# Substitutions in a minibinder against the cupin fold metalloprotein WbuC

The starting design was a 64-residue helical minibinder directed at the cupin domain of the bacterial metalloprotein WbuC. All structures and binding effects described here were computed, and none was measured.

Target sequence: MEINDKLLDELQQKAQASERRRAAMDLRNDANEQSQRMLNALEPGTVVPIHRHPTTAETCLLLRGRLDEIFYDDNGNEIARHHFNTANGVYGLQIPAGQWHTIEVFEPSVILEVKAGSYEPSHPEDIK

Starting design: SAEEQARIDKKAKESLSPESFAAYEKARARGESAEDLASMSPVDLLSVFGEIPPELYDFLMKNQ

A model of the two together, with the target as the first chain:
């Protein structure tokens, strides 16, 4: 399966139709794969809760669009903001394990998210 | 589409354990489409299901 413009267009169409204004695609080959990979299509107006991944670092790459990746401390204060824009040569970010983060979307965007290990569900203590 | 919804609903009934199917049906009854459920990230699945059963997560990802 190629990750090409057609695949990304279709995922963005799902995001546009979603009340959450986003759509994910799991790229794992099976449920036990030790490498978590996901595409995430994100539309302007989407609101992603501030969250963290307590044990895994994440690589996040921008394939399309323009968004900010925003880091927070434990008290909910913004401590960093990274402007993703391929026109400005900013293609992605390493997100440390345990780092509270979310996004703000300015243009229809698609990111690739990669984490080590098998999938584990999110837990309530890891969502603000 | 309504046909895609019915196809996924039928597959869920046939392949999920009773507990996982009950969770799936509860989300559908609240208005979550099968297509939307299949396109949710882990964060979104938490808001719908709480800690989603692993079997249900695997089902949703296989039917995306």
């Amino acid at each position: 399966m190629e990750i090409n413009d057609k695949l990304l267009d279709e995922l963005q169409q799902k995001a546009q139709a979603s009340e959450r204004r986003r759509a994910a695609m799991d790229l794992r080959n099976d449920a036990n794969e030790q490498s978590q990979r996901m595409l995430n299509a994100l539309e302007p107006g989407t609101v992603v809760p501030i969250h963290r991944h307590p044990t895994t670092a994440e690589t996040c790459l921008l394939l399309r669009g323009r968004l900010d990746e925003i880091f927070y401390d434990d008290n909910g204060n913004e401590i960093a903001r990274h402007h993703f824009n391929t026109a400005n040569g900013v293609y992605g970010l390493q997100i440390p394990a345990g780092q509270w983060h979310t996004i703000e979307v300015f243009e229809p965007s698609v990111i690739l998210e990669v984490k080590a290990g098998s999938y584990e569900p999110s837990h309530p203590e890891d969502i603000k | 589409s309504a046909e895609e919804q019915a196809r996924i609903d039928k597959k869920a009934k046939e392949s999920l354990s009773p507990e996982s199917f009950a969770a799936y049906e509860k989300a559908r009854a609240r208005g979550e489409s099968a297509e939307d459920l299949a396109s949710m990230s882990p964060v979104d699945l938490l808001s719908v299901f709480g800690e989603i059963p692993p079997e249900l997560y695997d089902f949703l990802m296989k039917n995306q």

The binder's fourth helix laid Pro42 against target Met38 and Tyr119, with Val43 and Leu46 meeting nearby target loops. Binder Asp44 formed a salt bridge with target Arg22, and binder Ser39 paired its backbone with that of target Ala24. The fifth helix lay along target Asp26, Ala31 and Tyr119. Each candidate was made from, and compared with, the best design so far, called the baseline.

## Serine 41 to glutamate and glutamine 64 to glutamate

This pair weakened predicted binding and was dropped. Ser41 had grazed target Ala24 and Met38, while Gln64 had hydrogen-bonded to the backbone of target Asp26. The candidate could not be placed reliably, leaving the role of each glutamate unknown.

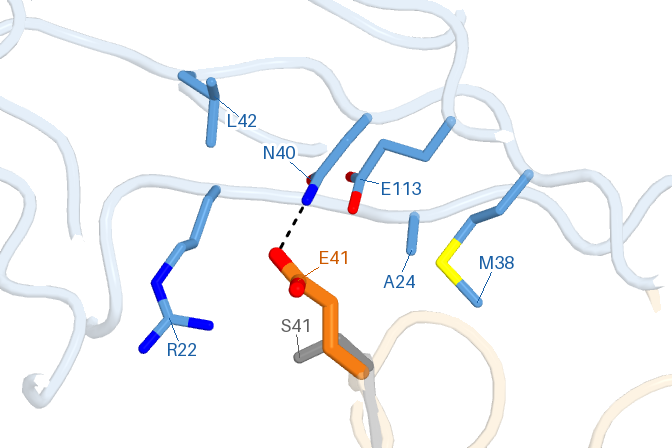
Serine 41 to glutamate near target Arg22, Ala24 and Met38, with the old side chain gray, the new one orange and target residues blue. The close-ups each come from a single predicted structure, whose polar contacts are dashed; a bond that most other predictions lack is treated as absent in the text.

## Valine 43 to isoleucine and leucine 46 to phenylalanine

Predicted binding was stronger, and both substitutions entered the baseline. Ile43 retained the contacts with target Pro49, His51 and Ile127, and Phe46 those with target Ser122, His123, Pro124 and Ile127. Binder Asp44 gained a salt bridge to target Arg20. The larger nonpolar side chains may have covered the same surface more fully, though neither was tested alone.

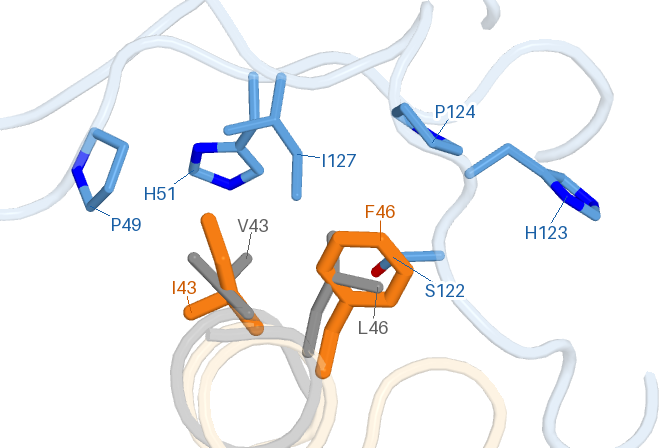
Valine 43 to isoleucine and leucine 46 to phenylalanine, with target Pro49, His51, Pro124 and Ile127.

## Isoleucine 52 to valine

Valine was predicted to be helpful and was carried forward. Ile52, in a loop, had only brushed target Tyr119, whereas Val52 hydrogen-bonded to it through the binder backbone. Neighboring Glu51 settled against target His123 and Pro124. The smaller side chain plausibly let the loop sit closer, outweighing losses that included the hydrogen bond from binder Tyr57 to target Asp26.

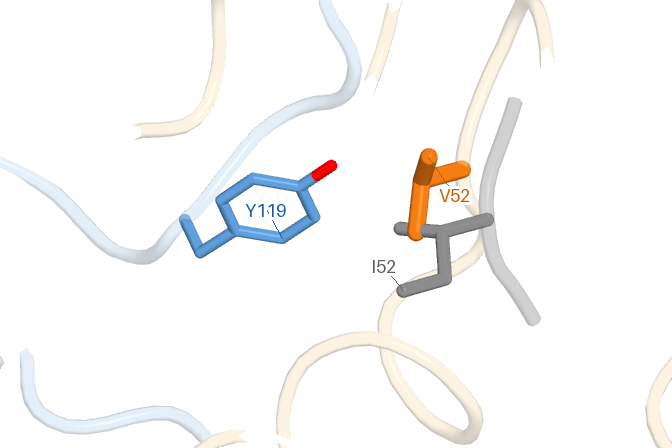
Isoleucine 52 to valine beside target Tyr119.

## Aspartate 44 to histidine and serine 47 to glycine

Together these were predicted to be very harmful, and the baseline stood. Asp44 had formed salt bridges with target Arg20 and Arg22, and Ser47 had hydrogen-bonded to the former. No dependable arrangement emerged, but histidine removes the charge that complemented those arginines, and glycine tends to loosen helices.

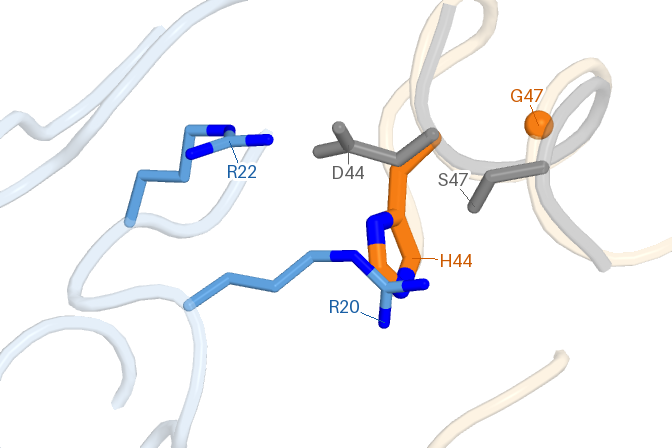
Aspartate 44 to histidine and serine 47 to glycine, overlaid on the earlier pose near target Arg20 and Arg22.

## Serine 39 to lysine, proline 53 to phenylalanine and tyrosine 57 to valine

Much weaker predicted binding ruled this candidate out. Previously, Ser39 had made the backbone bond to target Ala24, Pro53 had skimmed target Tyr119 and Pro121, and Tyr57 had rested on target Arg28 and Tyr119. The new placement was uncertain, so lost aromatic packing or an altered loop shape remained only possibilities.

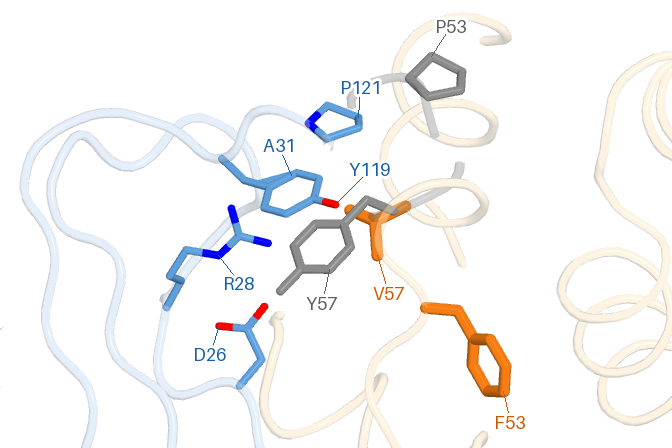
Tyrosine 57 to valine and proline 53 to phenylalanine, with target Arg28, Tyr119 and Pro121.

## Glutamate 25 to glutamine, serine 47 to methionine and proline 54 to lysine

This combination strengthened predicted binding and became the baseline. Lys54 kept the proline's contact with target Tyr119 and added a hydrogen bond to the backbone of target Ala31, despite approaching the target's positively charged Arg28. Binder position 25 had no lasting contact before or after, and Met47 gave up the serine's bond to target Arg20. The lysine offered a plausible explanation, but its effect was not isolated.

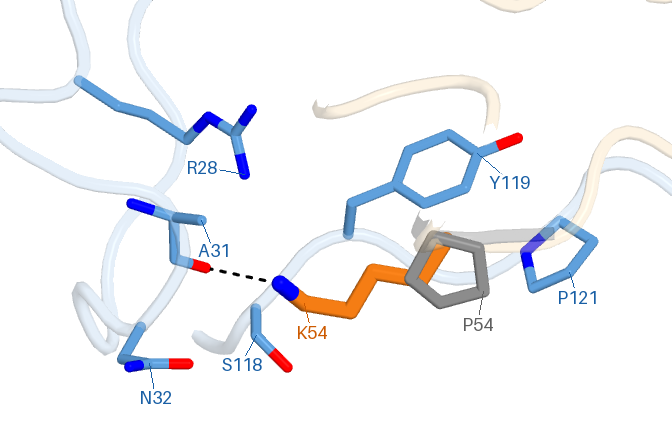
Proline 54 to lysine among target Arg28, Ala31 and Tyr119.

## Aspartate 44 to glutamine and glutamine 64 to arginine

Predicted binding became far weaker, and neither substitution was kept. Gln44 touched target Arg22 and hydrogen-bonded to target Asn40, but the aspartate's salt bridge was gone. Arg64 paired with target Asp26 while coming close to target Arg28. The new charge pair may not have offset the lost one and the added repulsion.

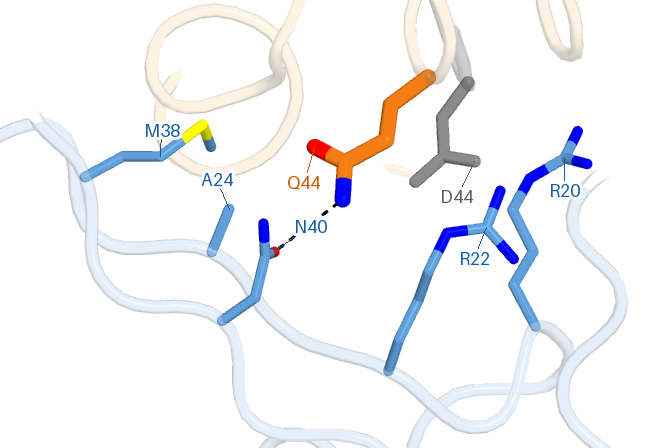
Aspartate 44 to glutamine, with target Arg20, Arg22 and Asn40.

## Lysine 54 to tyrosine

Tyrosine was predicted to be very harmful, so lysine stayed. Tyr54 lay against target Ala31 and Asn32 and bonded to the latter's backbone, abandoning the hydrogen bond to target Ala31 and the packing against target Tyr119. Binder Ile43 also lost target Ile127, suggesting that the rigid ring disturbed the fit beyond its own site.

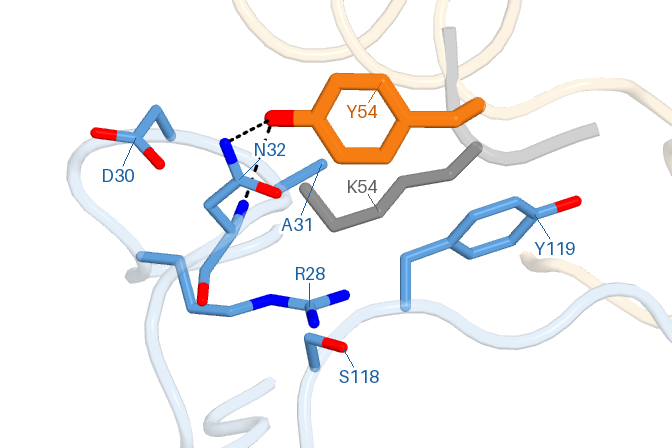
Lysine 54 to tyrosine near target Ala31, Asn32 and Tyr119.

## Serine 41 to threonine

This substitution was predicted to be harmless but offered no gain, and was not adopted. Ser41 had sat against target Met38, whereas Thr41 made only glancing contact with target Ala24, Met38 and Asn40. There appeared to be room for the extra methyl group.

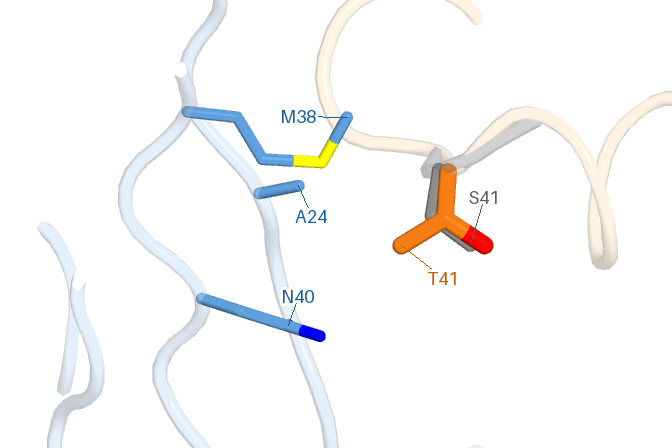
Serine 41 to threonine beside target Ala24, Met38 and Asn40.

## Glutamate 35 to valine and methionine 61 to isoleucine

The candidate showed weaker predicted binding and was set aside. Val35 lost the glutamate's faint contact with target Lys14, while Ile61 met target Asp26 as methionine had. The contacts explained little, although both new residues are beta-branched and generally suit helices less well.

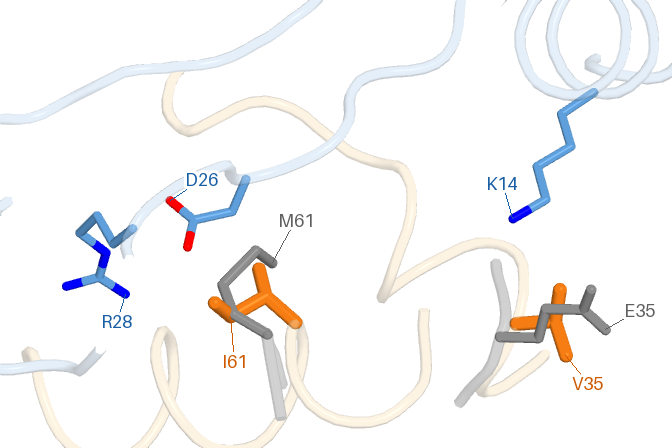
Glutamate 35 to valine and methionine 61 to isoleucine, with target Lys14, Asp26 and Arg28.

## Alanine 38 to leucine, phenylalanine 46 to methionine and glutamine 64 to glutamate

These three made predicted binding much weaker and were discarded. Leu38, like alanine, hardly reached target Ala24. Met46 lost the ring's contact with target His123, and Glu64 lost the bond to the backbone of target Asp26. Thinner packing and repulsion between the two acids could both have contributed.

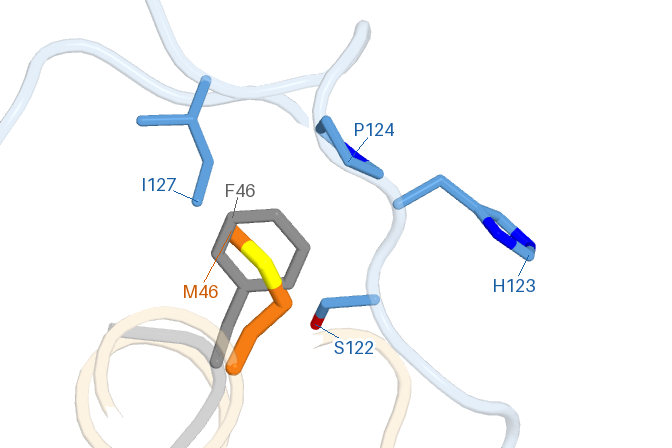
Phenylalanine 46 to methionine against target Ser122, His123, Pro124 and Ile127.

## Alanine 38 to glycine, aspartate 44 to arginine and aspartate 58 to phenylalanine

The set was predicted to be very harmful, leaving the baseline unchanged. Ala38 had made little contact, but Asp44 and Asp58 had formed salt bridges with target Arg22 and Arg28, respectively. Although no trustworthy pose was obtained, removing both acids and adding a positive charge probably suited this arginine-rich surface poorly.

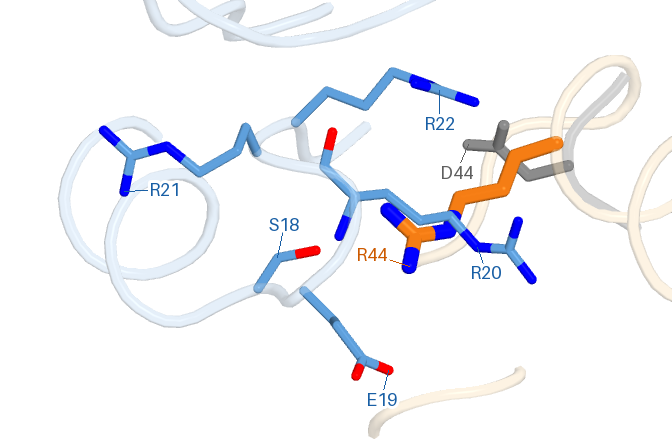
Aspartate 44 to arginine, overlaid on the earlier pose near target Arg20, Arg21 and Arg22.

## Tyrosine 57 to phenylalanine, aspartate 58 to asparagine and methionine 61 to glutamine

Predicted binding was far weaker, and the candidate was rejected. Phe57 left target Arg28 for Glu120 and Pro121 while keeping target Tyr119. Asn58 lost the salt bridge to target Arg28, and Gln61 no longer met target Asp26. The whole binder shifted and lost its backbone bond to target Ala24, suggesting that the fifth helix had helped set its orientation.

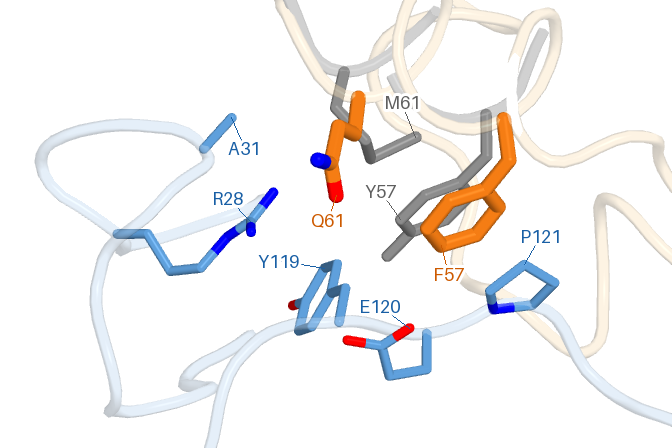
Tyrosine 57 to phenylalanine and methionine 61 to glutamine near target Arg28, Tyr119 and Pro121, with the old binder overlaid on the new pose.

## Isoleucine 43 to arginine

Arginine was predicted to be harmful and was not retained. It hydrogen-bonded to target His51 and still touched target Ile127, but lost the isoleucine's contact with target Pro49 and brought positive charge near target Arg22. Those costs probably exceeded the value of the new bond.

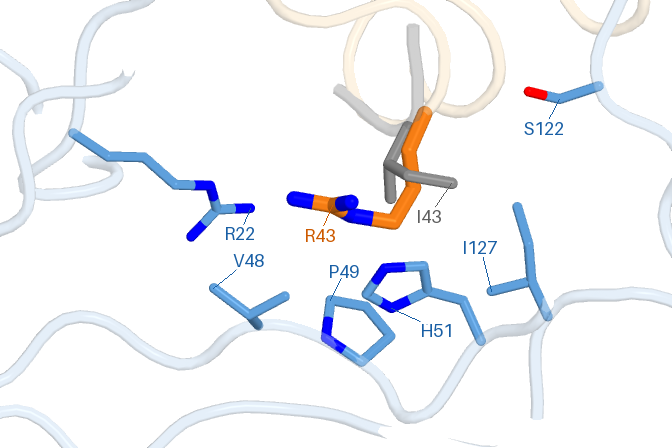
Isoleucine 43 to arginine among target Arg22, Pro49, His51 and Ile127.

## Serine 41 to aspartate

With aspartate, predicted binding was essentially unchanged, and serine remained. Asp41 kept the contact with target Met38 and added a salt bridge to target Arg22 and a hydrogen bond to target Asn40. The contacts did not explain the lack of benefit; the cost of stripping water from the acid may have cancelled the gains.

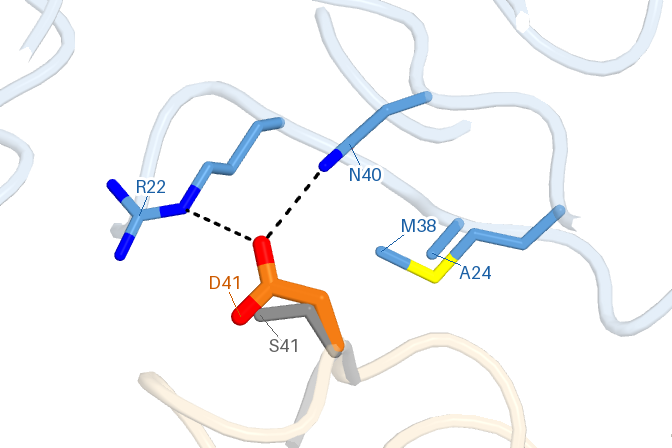
Serine 41 to aspartate, with target Arg22, Met38 and Asn40.

## Aspartate 44 to isoleucine, phenylalanine 46 to tyrosine and valine 52 to phenylalanine

This candidate had much weaker predicted binding and went no further. It replaced the acid paired with target Arg22, the ring against target Ser122 to Pro124, and the small loop residue bonded to target Tyr119. Its position on the target was unresolved, and no single substitution could be blamed.

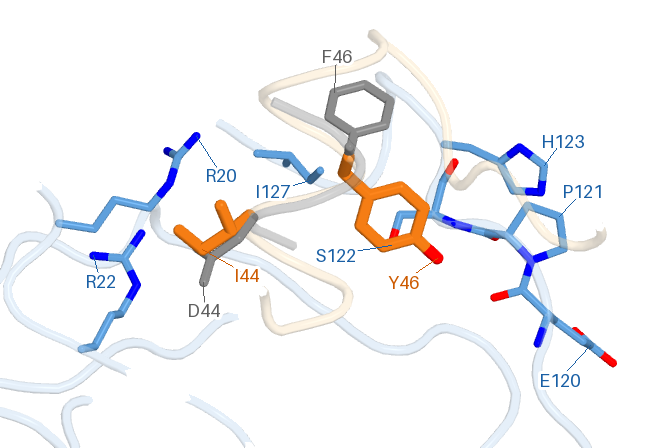
Phenylalanine 46 to tyrosine and aspartate 44 to isoleucine, overlaid on the earlier pose near target Arg22, His123 and Ile127.

## Phenylalanine 46 to isoleucine, methionine 61 to arginine and glutamine 64 to leucine

These substitutions were predicted to be very harmful, and the baseline held. Ile46 kept target Ser122 and Ile127 but lost target His123 and Pro124, apparently too short to span the patch. Arg61 still rested on target Asp26, while Leu64 lost the hydrogen bond to that residue's backbone.

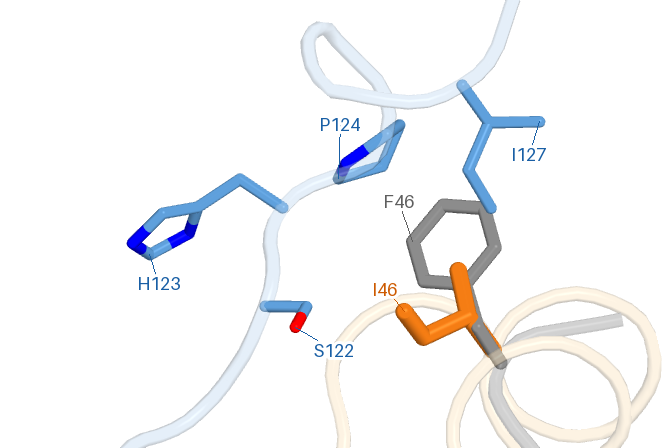
Phenylalanine 46 to isoleucine beside target Ser122, His123, Pro124 and Ile127.

## The resulting design and what the predictions favored

Best design: SAEEQARIDKKAKESLSPESFAAYQKARARGESAEDLASMSPIDLFMVFGEVPKELYDFLMKNQ

This design combined glutamate 25 to glutamine, valine 43 to isoleucine, leucine 46 to phenylalanine, serine 47 to methionine, isoleucine 52 to valine and proline 54 to lysine. Its predicted binding was far stronger than the starting design's, and its interface was modelled with confidence.

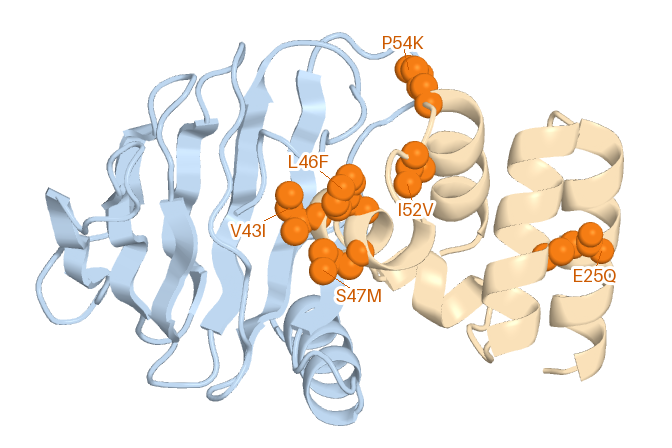
The final complex, with the target pale blue, the binder pale orange and side chains that differ from the start as orange spheres.

The predictions favored a nonpolar face on the binder's fourth helix, with isoleucine at 43 against target Pro49, His51 and Ile127, and phenylalanine at 46 spanning target Ser122 to Pro124. Around target Tyr119, they preferred valine to the larger isoleucine at binder position 52, and a flexible lysine to tyrosine at 54.

They also favored keeping binder Asp44 and Asp58 opposite target Arg22 and Arg28, the backbone pairing at binder Ser39, and binder Tyr57, Met61 and Gln64 along target Tyr119, Arg28 and Asp26, although these binder positions were only changed in combinations. Binder position 41 tolerated threonine or aspartate without benefit. The predictions argued against positive charge near target Arg22, loss of the acid at 44 or the ring at 46, and trading established packing for an extra hydrogen bond.